Biochemist: The target is a winged helix-turn-helix transcriptional regulator, and the binder is a nanobody, numbered sequentially along its chain.

Target: MNTDVFAAVANPTRREILEAVRDEPRSVTELTALFDLSRPAVSEHLRILRLAGLVREEPQGQRRIYHLEPAPLAELGEWLHPFERYWRDRLGDLARTLDDITEPDTEAQPDTATEHETRPRNGDQR

Starting nanobody: EVQLVESGGGLVQAGGSLRLSCVASGIPLMFYANAWYRQPPGNERDWVATIIGSTTEYADSVKGRFTVSRDNAKNTLYLQMNSLEPEDTATYYCWDDSGNIWGQGTLVTVSS

Modelled complex:
Amino acid sequence: MNTDVFAAVANPTRREILEAVRDEPRSVTELTALFDLSRPAVSEHLRILRLAGLVREEPQGQRRIYHLEPAPLAELGEWLHPFERYWRDRLGDLARTLDDITEPDTEAQPDTATEHETRPRNGDQR
Amino acid sequence: EVQLVESGGGLVQAGGSLRLSCVASGIPLMFYANAWYRQPPGNERDWVATIIGSTTEYADSVKGRFTVSRDNAKNTLYLQMNSLEPEDTATYYCWDDSGNIWGQGTLVTVSS
Repeated sequence: MNTDVFAAVANPTRREILEAVRDEPRSVTELTALFDLSRPAVSEHLRILRLAGLVREEPQGQRRIYHLEPAPLAELGEWLHPFERYWRDRLGDLARTLDDITEPDTEAQPDTATEHETRPRNGDQR
Repeated sequence: EVQLVESGGGLVQAGGSLRLSCVASGIPLMFYANAWYRQPPGNERDWVATIIGSTTEYADSVKGRFTVSRDNAKNTLYLQMNSLEPEDTATYYCWDDSGNIWGQGTLVTVSS
């Protein structure tokens, strides 16, 4: 049974859950503590992710441990691939611009579009 | 603001049927996942059913008796409950993915 991977990852909380289980397998109790959400809410997010094939549950006694299943994320990558031309061309334009600038000798600063992870996630906890 | 309002609960005899409604405002339900949960008196809230797109899943205790559905024109989530049993007595809550919110609940009492 397949659900829409795009819908599954559209929710910011589910993206954070995926990141947490990417780092290591997690129980519902651990995720509840990490996100300050009720246990039923965490359980429902995990059900949505499981139905999309993005996590699998492993029984461990009375606990269930959730593991990342990254393969369905390939659908997102395949969808994005044709759109890379729109920003790939801009990178080519930038490279030509930098070559023109660096033809003089000294002010070669490759400082365009620096991508720092300086922001916490917006859309965090509702 | 996203708000959820459940209705349709009440007292019903065993073997009877009820249809619960959950009306959402603020966002269309079709774009997100929705679920029904229930809280029996003195107990924890239990999962009942989930709908994502056209995919549905049910707790074993309600399979074949309950049906979850959505109506786009009314922005409403439904739970059709048939062949009700006293063990189905609970406050029923709807849940919305986008707001990660619950409604206030609607009480269903099934008398034997």

Where does it sit?

Structural biologist: Mainly against the target helix bearing E44, R47, I48, R50 and L51, reaching across to N11 and R14. All structures and outcomes here are computed, not measured.

Biochemist: Is the nanobody mutant T50H a stronger binder, a weaker one, or unchanged?

Structural biologist: Much weaker, by prediction. T50 in CDR2 hydrogen-bonds to target E44 and rests against R47. With histidine there is no reliable pose, perhaps because the ring needs too much room.

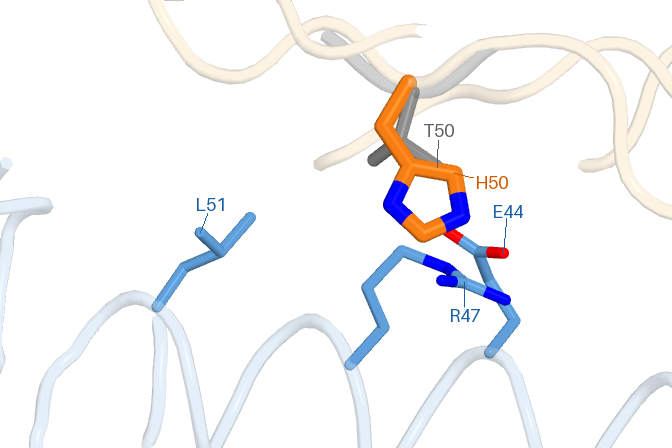
T50H overlaid on the earlier pose near E44, R47 and L51, with the old side chain gray, the new one orange and target residues blue. Only one of the repeated predictions is pictured each time, with dashes for its possible hydrogen bonds; the text follows the consensus of the predictions, so the two can differ.

Biochemist: Does E57K+D97T make the association less stable?

Structural biologist: Yes, far less in the model. E57 in CDR2 forms a salt bridge with target R50, and D97 in CDR3 forms one with R14 while hydrogen-bonding to N11. Removing both acids plausibly explains the uncertain docking, though their effects can't be separated.

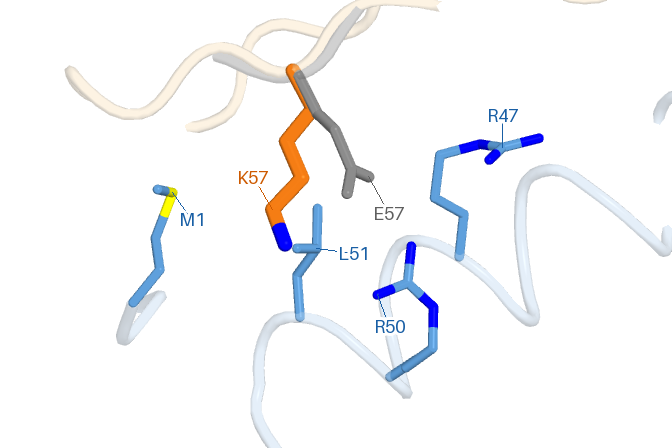
E57K overlaid on the earlier pose near R47, R50 and L51.

Biochemist: Does W95Y weaken or strengthen the association?

Structural biologist: It is predicted to weaken it. W95 in CDR3 lies across target E44, H45 and I48. Tyrosine yields no dependable pose, and may cover too little of that surface.

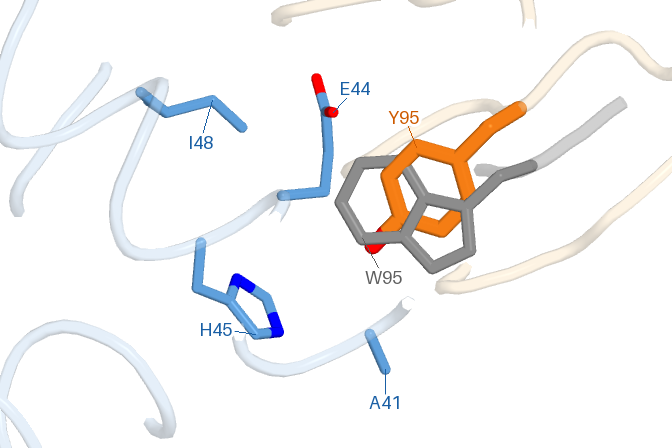
W95Y beside E44, H45 and I48.

Biochemist: Does I52R leave binding intact?

Structural biologist: No, predicted binding is severely impaired. I52 in CDR2 nestles against target I48 and L51. A long, charged side chain probably suits that hydrophobic patch poorly, and no clear pose emerges.

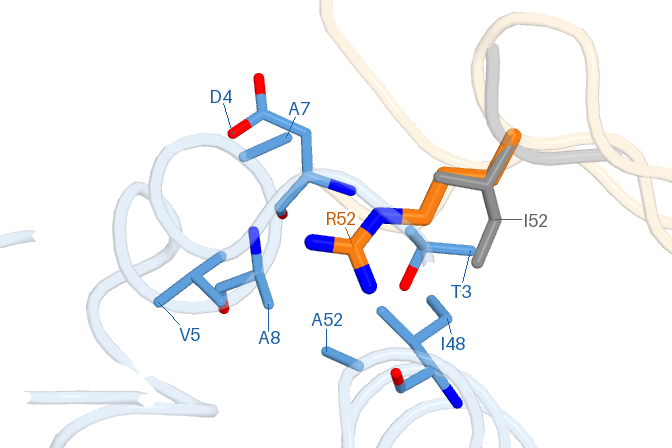
I52R overlaid on the earlier pose near D4, I48 and A52.

Biochemist: Does A35Y+E57Y weaken or strengthen binding?

Structural biologist: It weakens computed binding greatly. A35 in CDR1 tucks against target E44, where tyrosine may not fit, and E57Y gives up the charge that pairs with R50. Either could unsettle the docking.

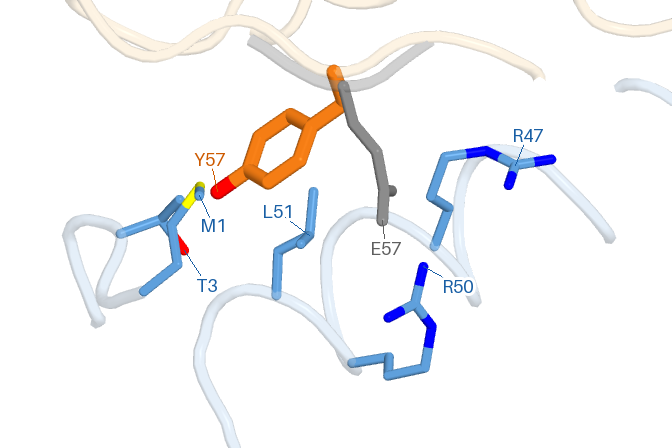
E57Y overlaid on the earlier pose near R47, R50 and L51.

Biochemist: What does A35Y+N100T do?

Structural biologist: It sharply impairs predicted binding, leaving the pose unresolved. N100 in CDR3 only grazes target L37, A41 and H45, so I suspect crowding at position 35, but that edit isn't isolated.

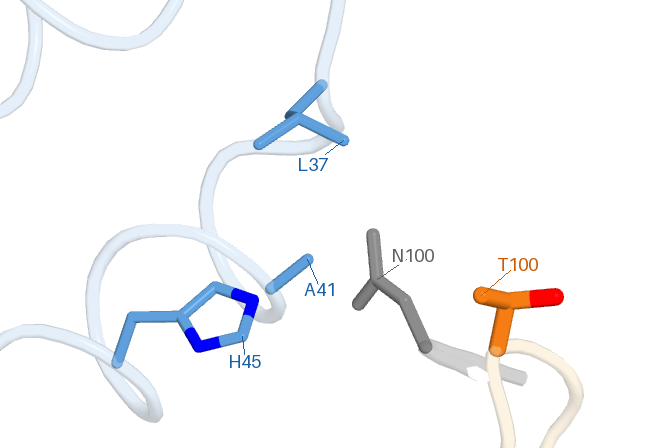
N100T beside L37, A41 and H45.

Biochemist: Where does D97Y fall: stronger, weaker or unchanged?

Structural biologist: Far weaker in the model, with no trustworthy pose. Tyrosine cannot replace the salt bridge to target R14, and its bulk may also disrupt the hydrogen bonds to N11.

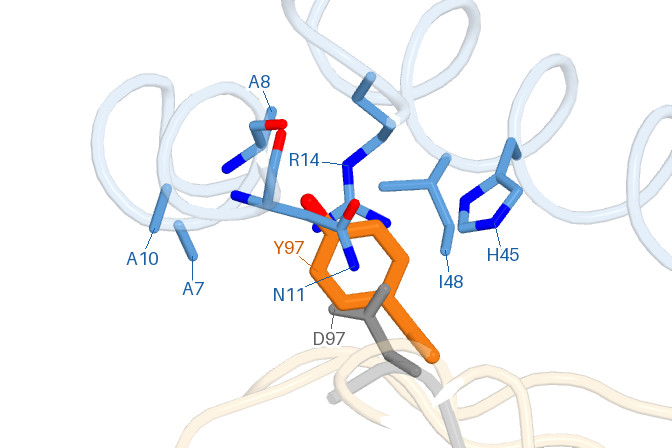
D97Y overlaid on the earlier pose near N11, R14 and I48.

Biochemist: Does W95P destabilize the complex?

Structural biologist: Yes, predicted stability falls and the placement becomes uncertain. Like tyrosine, proline presumably can't match tryptophan's broad contact with target E44, H45 and I48.

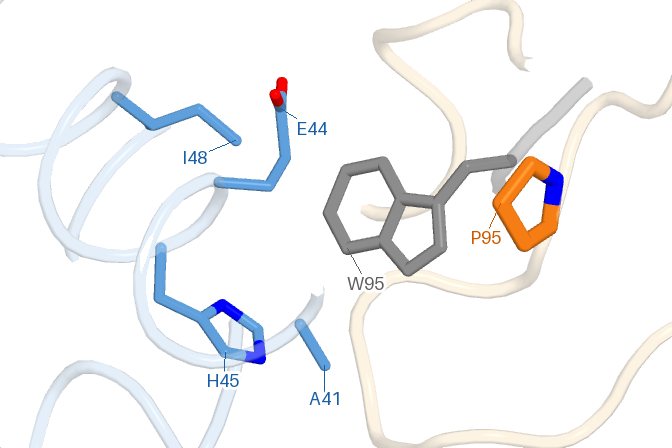
W95P beside E44, H45 and I48.

Biochemist: Does A35K+T56Q strengthen or weaken the association?

Structural biologist: It weakens the modelled association greatly, and no firm pose remains. T56 in CDR2 has no persistent target contact. Lysine at 35 might in principle pair with target E44, but that spot may be too tight. The starting sequence is still the best design so far.

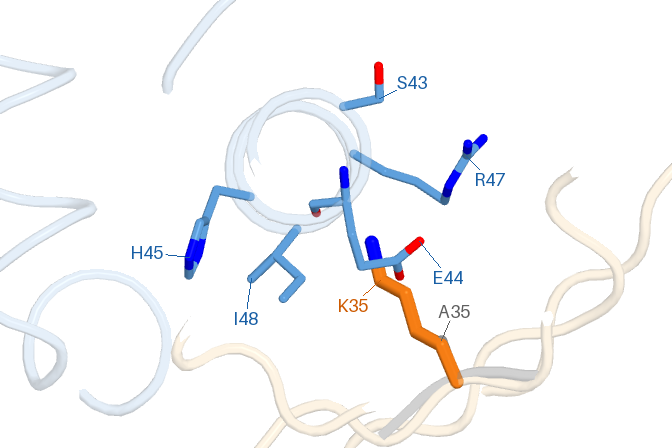
A35K overlaid on the earlier pose near E44, R47 and I48.

Biochemist: Does binding survive I52L?

Structural biologist: Yes, and it is predicted to improve greatly. Where isoleucine touched target I48 and L51, leucine touches D4, L51 and A52. The nanobody shifts, bringing its T50 and T55 against L51. Meanwhile its A35 and T50 lose their packing against E44, and framework Y37 loses a hydrogen bond to the target's P40 backbone. Leucine branches farther from the backbone, which may let CDR2 settle better around L51. This becomes the best design so far.

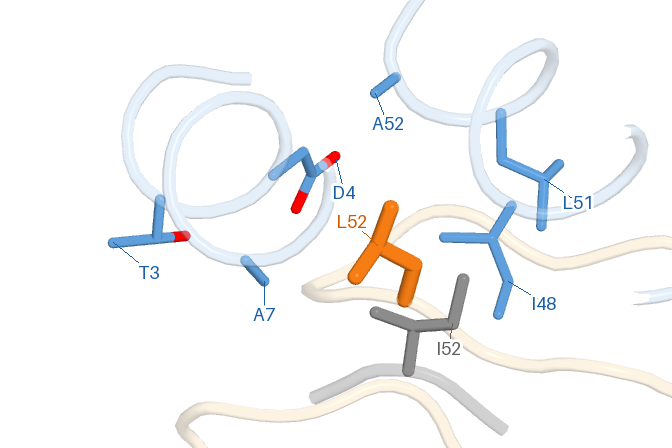
I52L beside D4, I48, L51 and A52.

Biochemist: On that background, does A35I+L52Y weaken or strengthen binding?

Structural biologist: It weakens predicted binding drastically, with no convincing pose. A35 now only brushes target E44, while L52 fits against D4, L51 and A52. Both replacements add bulk, and either might be too large.

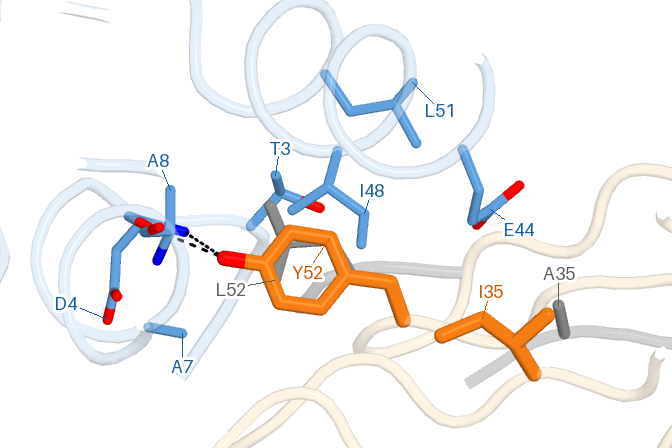
A35I+L52Y beside D4, E44, I48 and L51.

Biochemist: What is the effect of D97E?

Structural biologist: It badly impairs computed binding. D97 still pairs with target R14, and glutamate keeps the charge, yet the docking turns unreliable. Together with the tyrosine result, that suggests both reach and charge matter here.

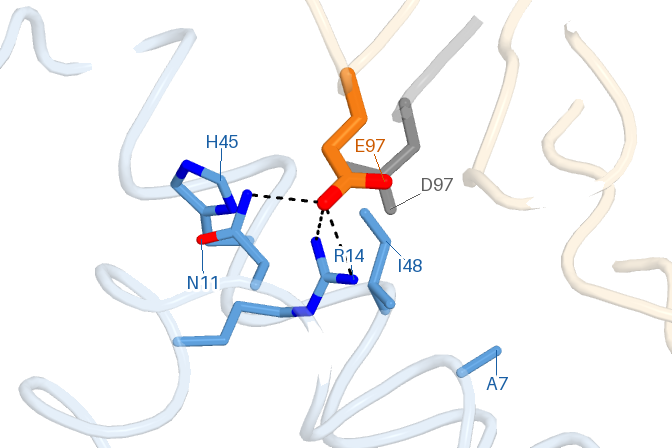
D97E beside N11, R14 and I48.

Biochemist: Is T55R stronger, weaker or no different?

Structural biologist: Stronger, by prediction. T55 in CDR2 hydrogen-bonds to target D4 and touches L51. Arginine keeps the L51 contact, forms a salt bridge with D4 and hydrogen-bonds to the L51 backbone. Its length and charge seem to suit this spot, and it joins L52 in the best design so far.

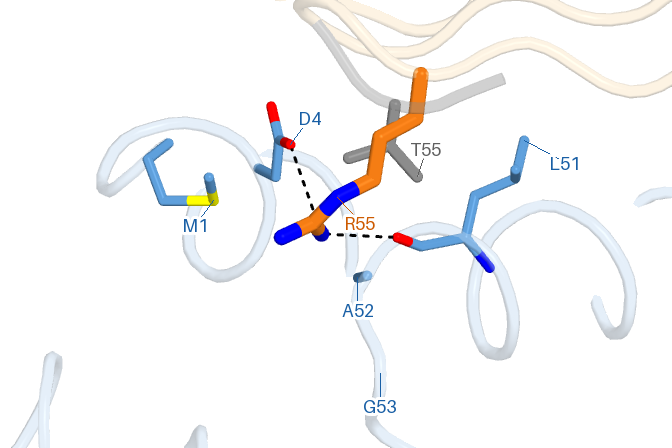
T55R beside D4, L51 and A52.

Biochemist: Does A33D+G53T make the complex less stable?

Structural biologist: Yes, much less, the model says, and it finds no secure pose. A33 in CDR1 sits against target I48, an unwelcoming neighbor for a charge. G53 in CDR2 skims D4, and threonine could strain that loop. Either may be responsible.

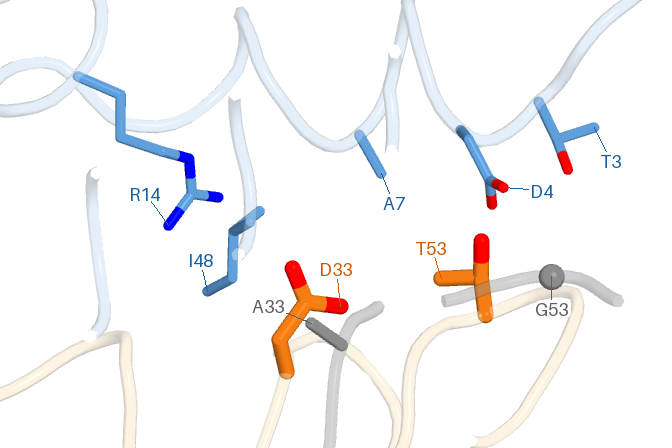
A33D+G53T beside D4, R14 and I48.

Biochemist: Does T50F+R55W weaken or strengthen the association?

Structural biologist: It is expected to weaken it greatly. Phenylalanine can't make T50's hydrogen bond to target E44, and tryptophan can't make R55's salt bridge to D4. The pose is uncertain, so I can only infer that those losses, or the bulky rings, are the cause.

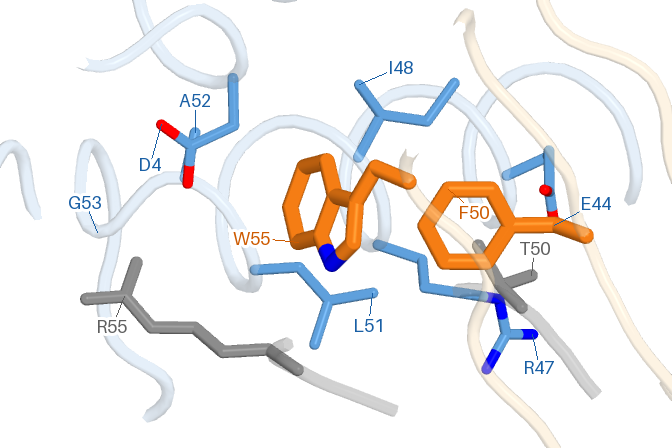
T50F+R55W beside D4, E44 and L51.

Biochemist: Does N34Q+E57D leave binding intact?

Structural biologist: Yes, and predicted binding improves, so both edits are kept. Position 34 in CDR1 makes no lasting target contact before or after. D57 retains the salt bridge to target R50 but drops E57's contact with R47. These contacts don't explain the gain, and neither edit can be credited alone.

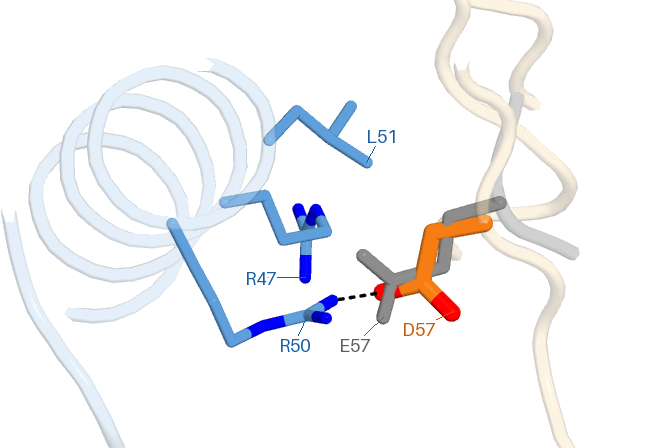
E57D beside R47, R50 and L51.

Biochemist: Which design is best overall?

Structural biologist: N34Q+I52L+T55R+E57D, with a confidently modelled interface and far better predicted binding than the start.

Final nanobody: EVQLVESGGGLVQAGGSLRLSCVASGIPLMFYAQAWYRQPPGNERDWVATILGSRTDYADSVKGRFTVSRDNAKNTLYLQMNSLEPEDTATYYCWDDSGNIWGQGTLVTVSS

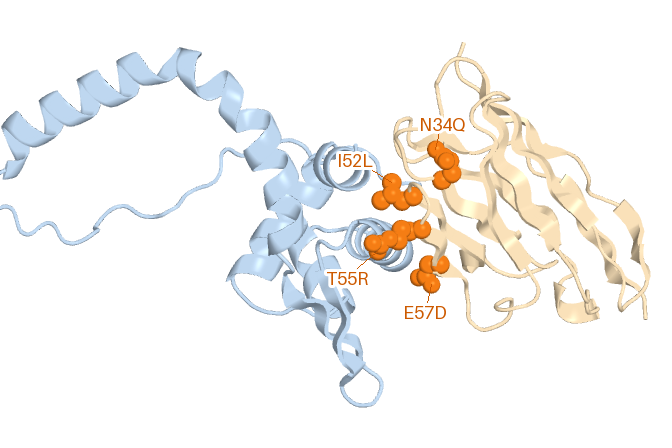
The final complex, with the target pale blue, the nanobody pale orange and the changed side chains as orange spheres.

Biochemist: So what does this target want from a binder?

Structural biologist: The predictions favor a hydrophobic center with well-matched polar partners around it. Nanobody L52 covers target L51 and A52, while A33 and W95 meet I48. T50 and framework Y37 hydrogen-bond to target E44, and framework W47 lies against R47. Aspartates at nanobody positions 57 and 97 pair with target R50 and R14. Arginine is favored at 55, although the final model retains only its L51 contact, so the D4 salt bridge is less certain. Nanobody W95 and N100 also reach the target's tail around Q125.

The predictions disfavor rings at nanobody position 50, arginine at 52, smaller residues at 95 and even a longer acid at 97. Enlarging A35, putting a charge at 33, using tyrosine at 52 and removing the acid at 57 also look best avoided, though those changes appear only alongside other edits.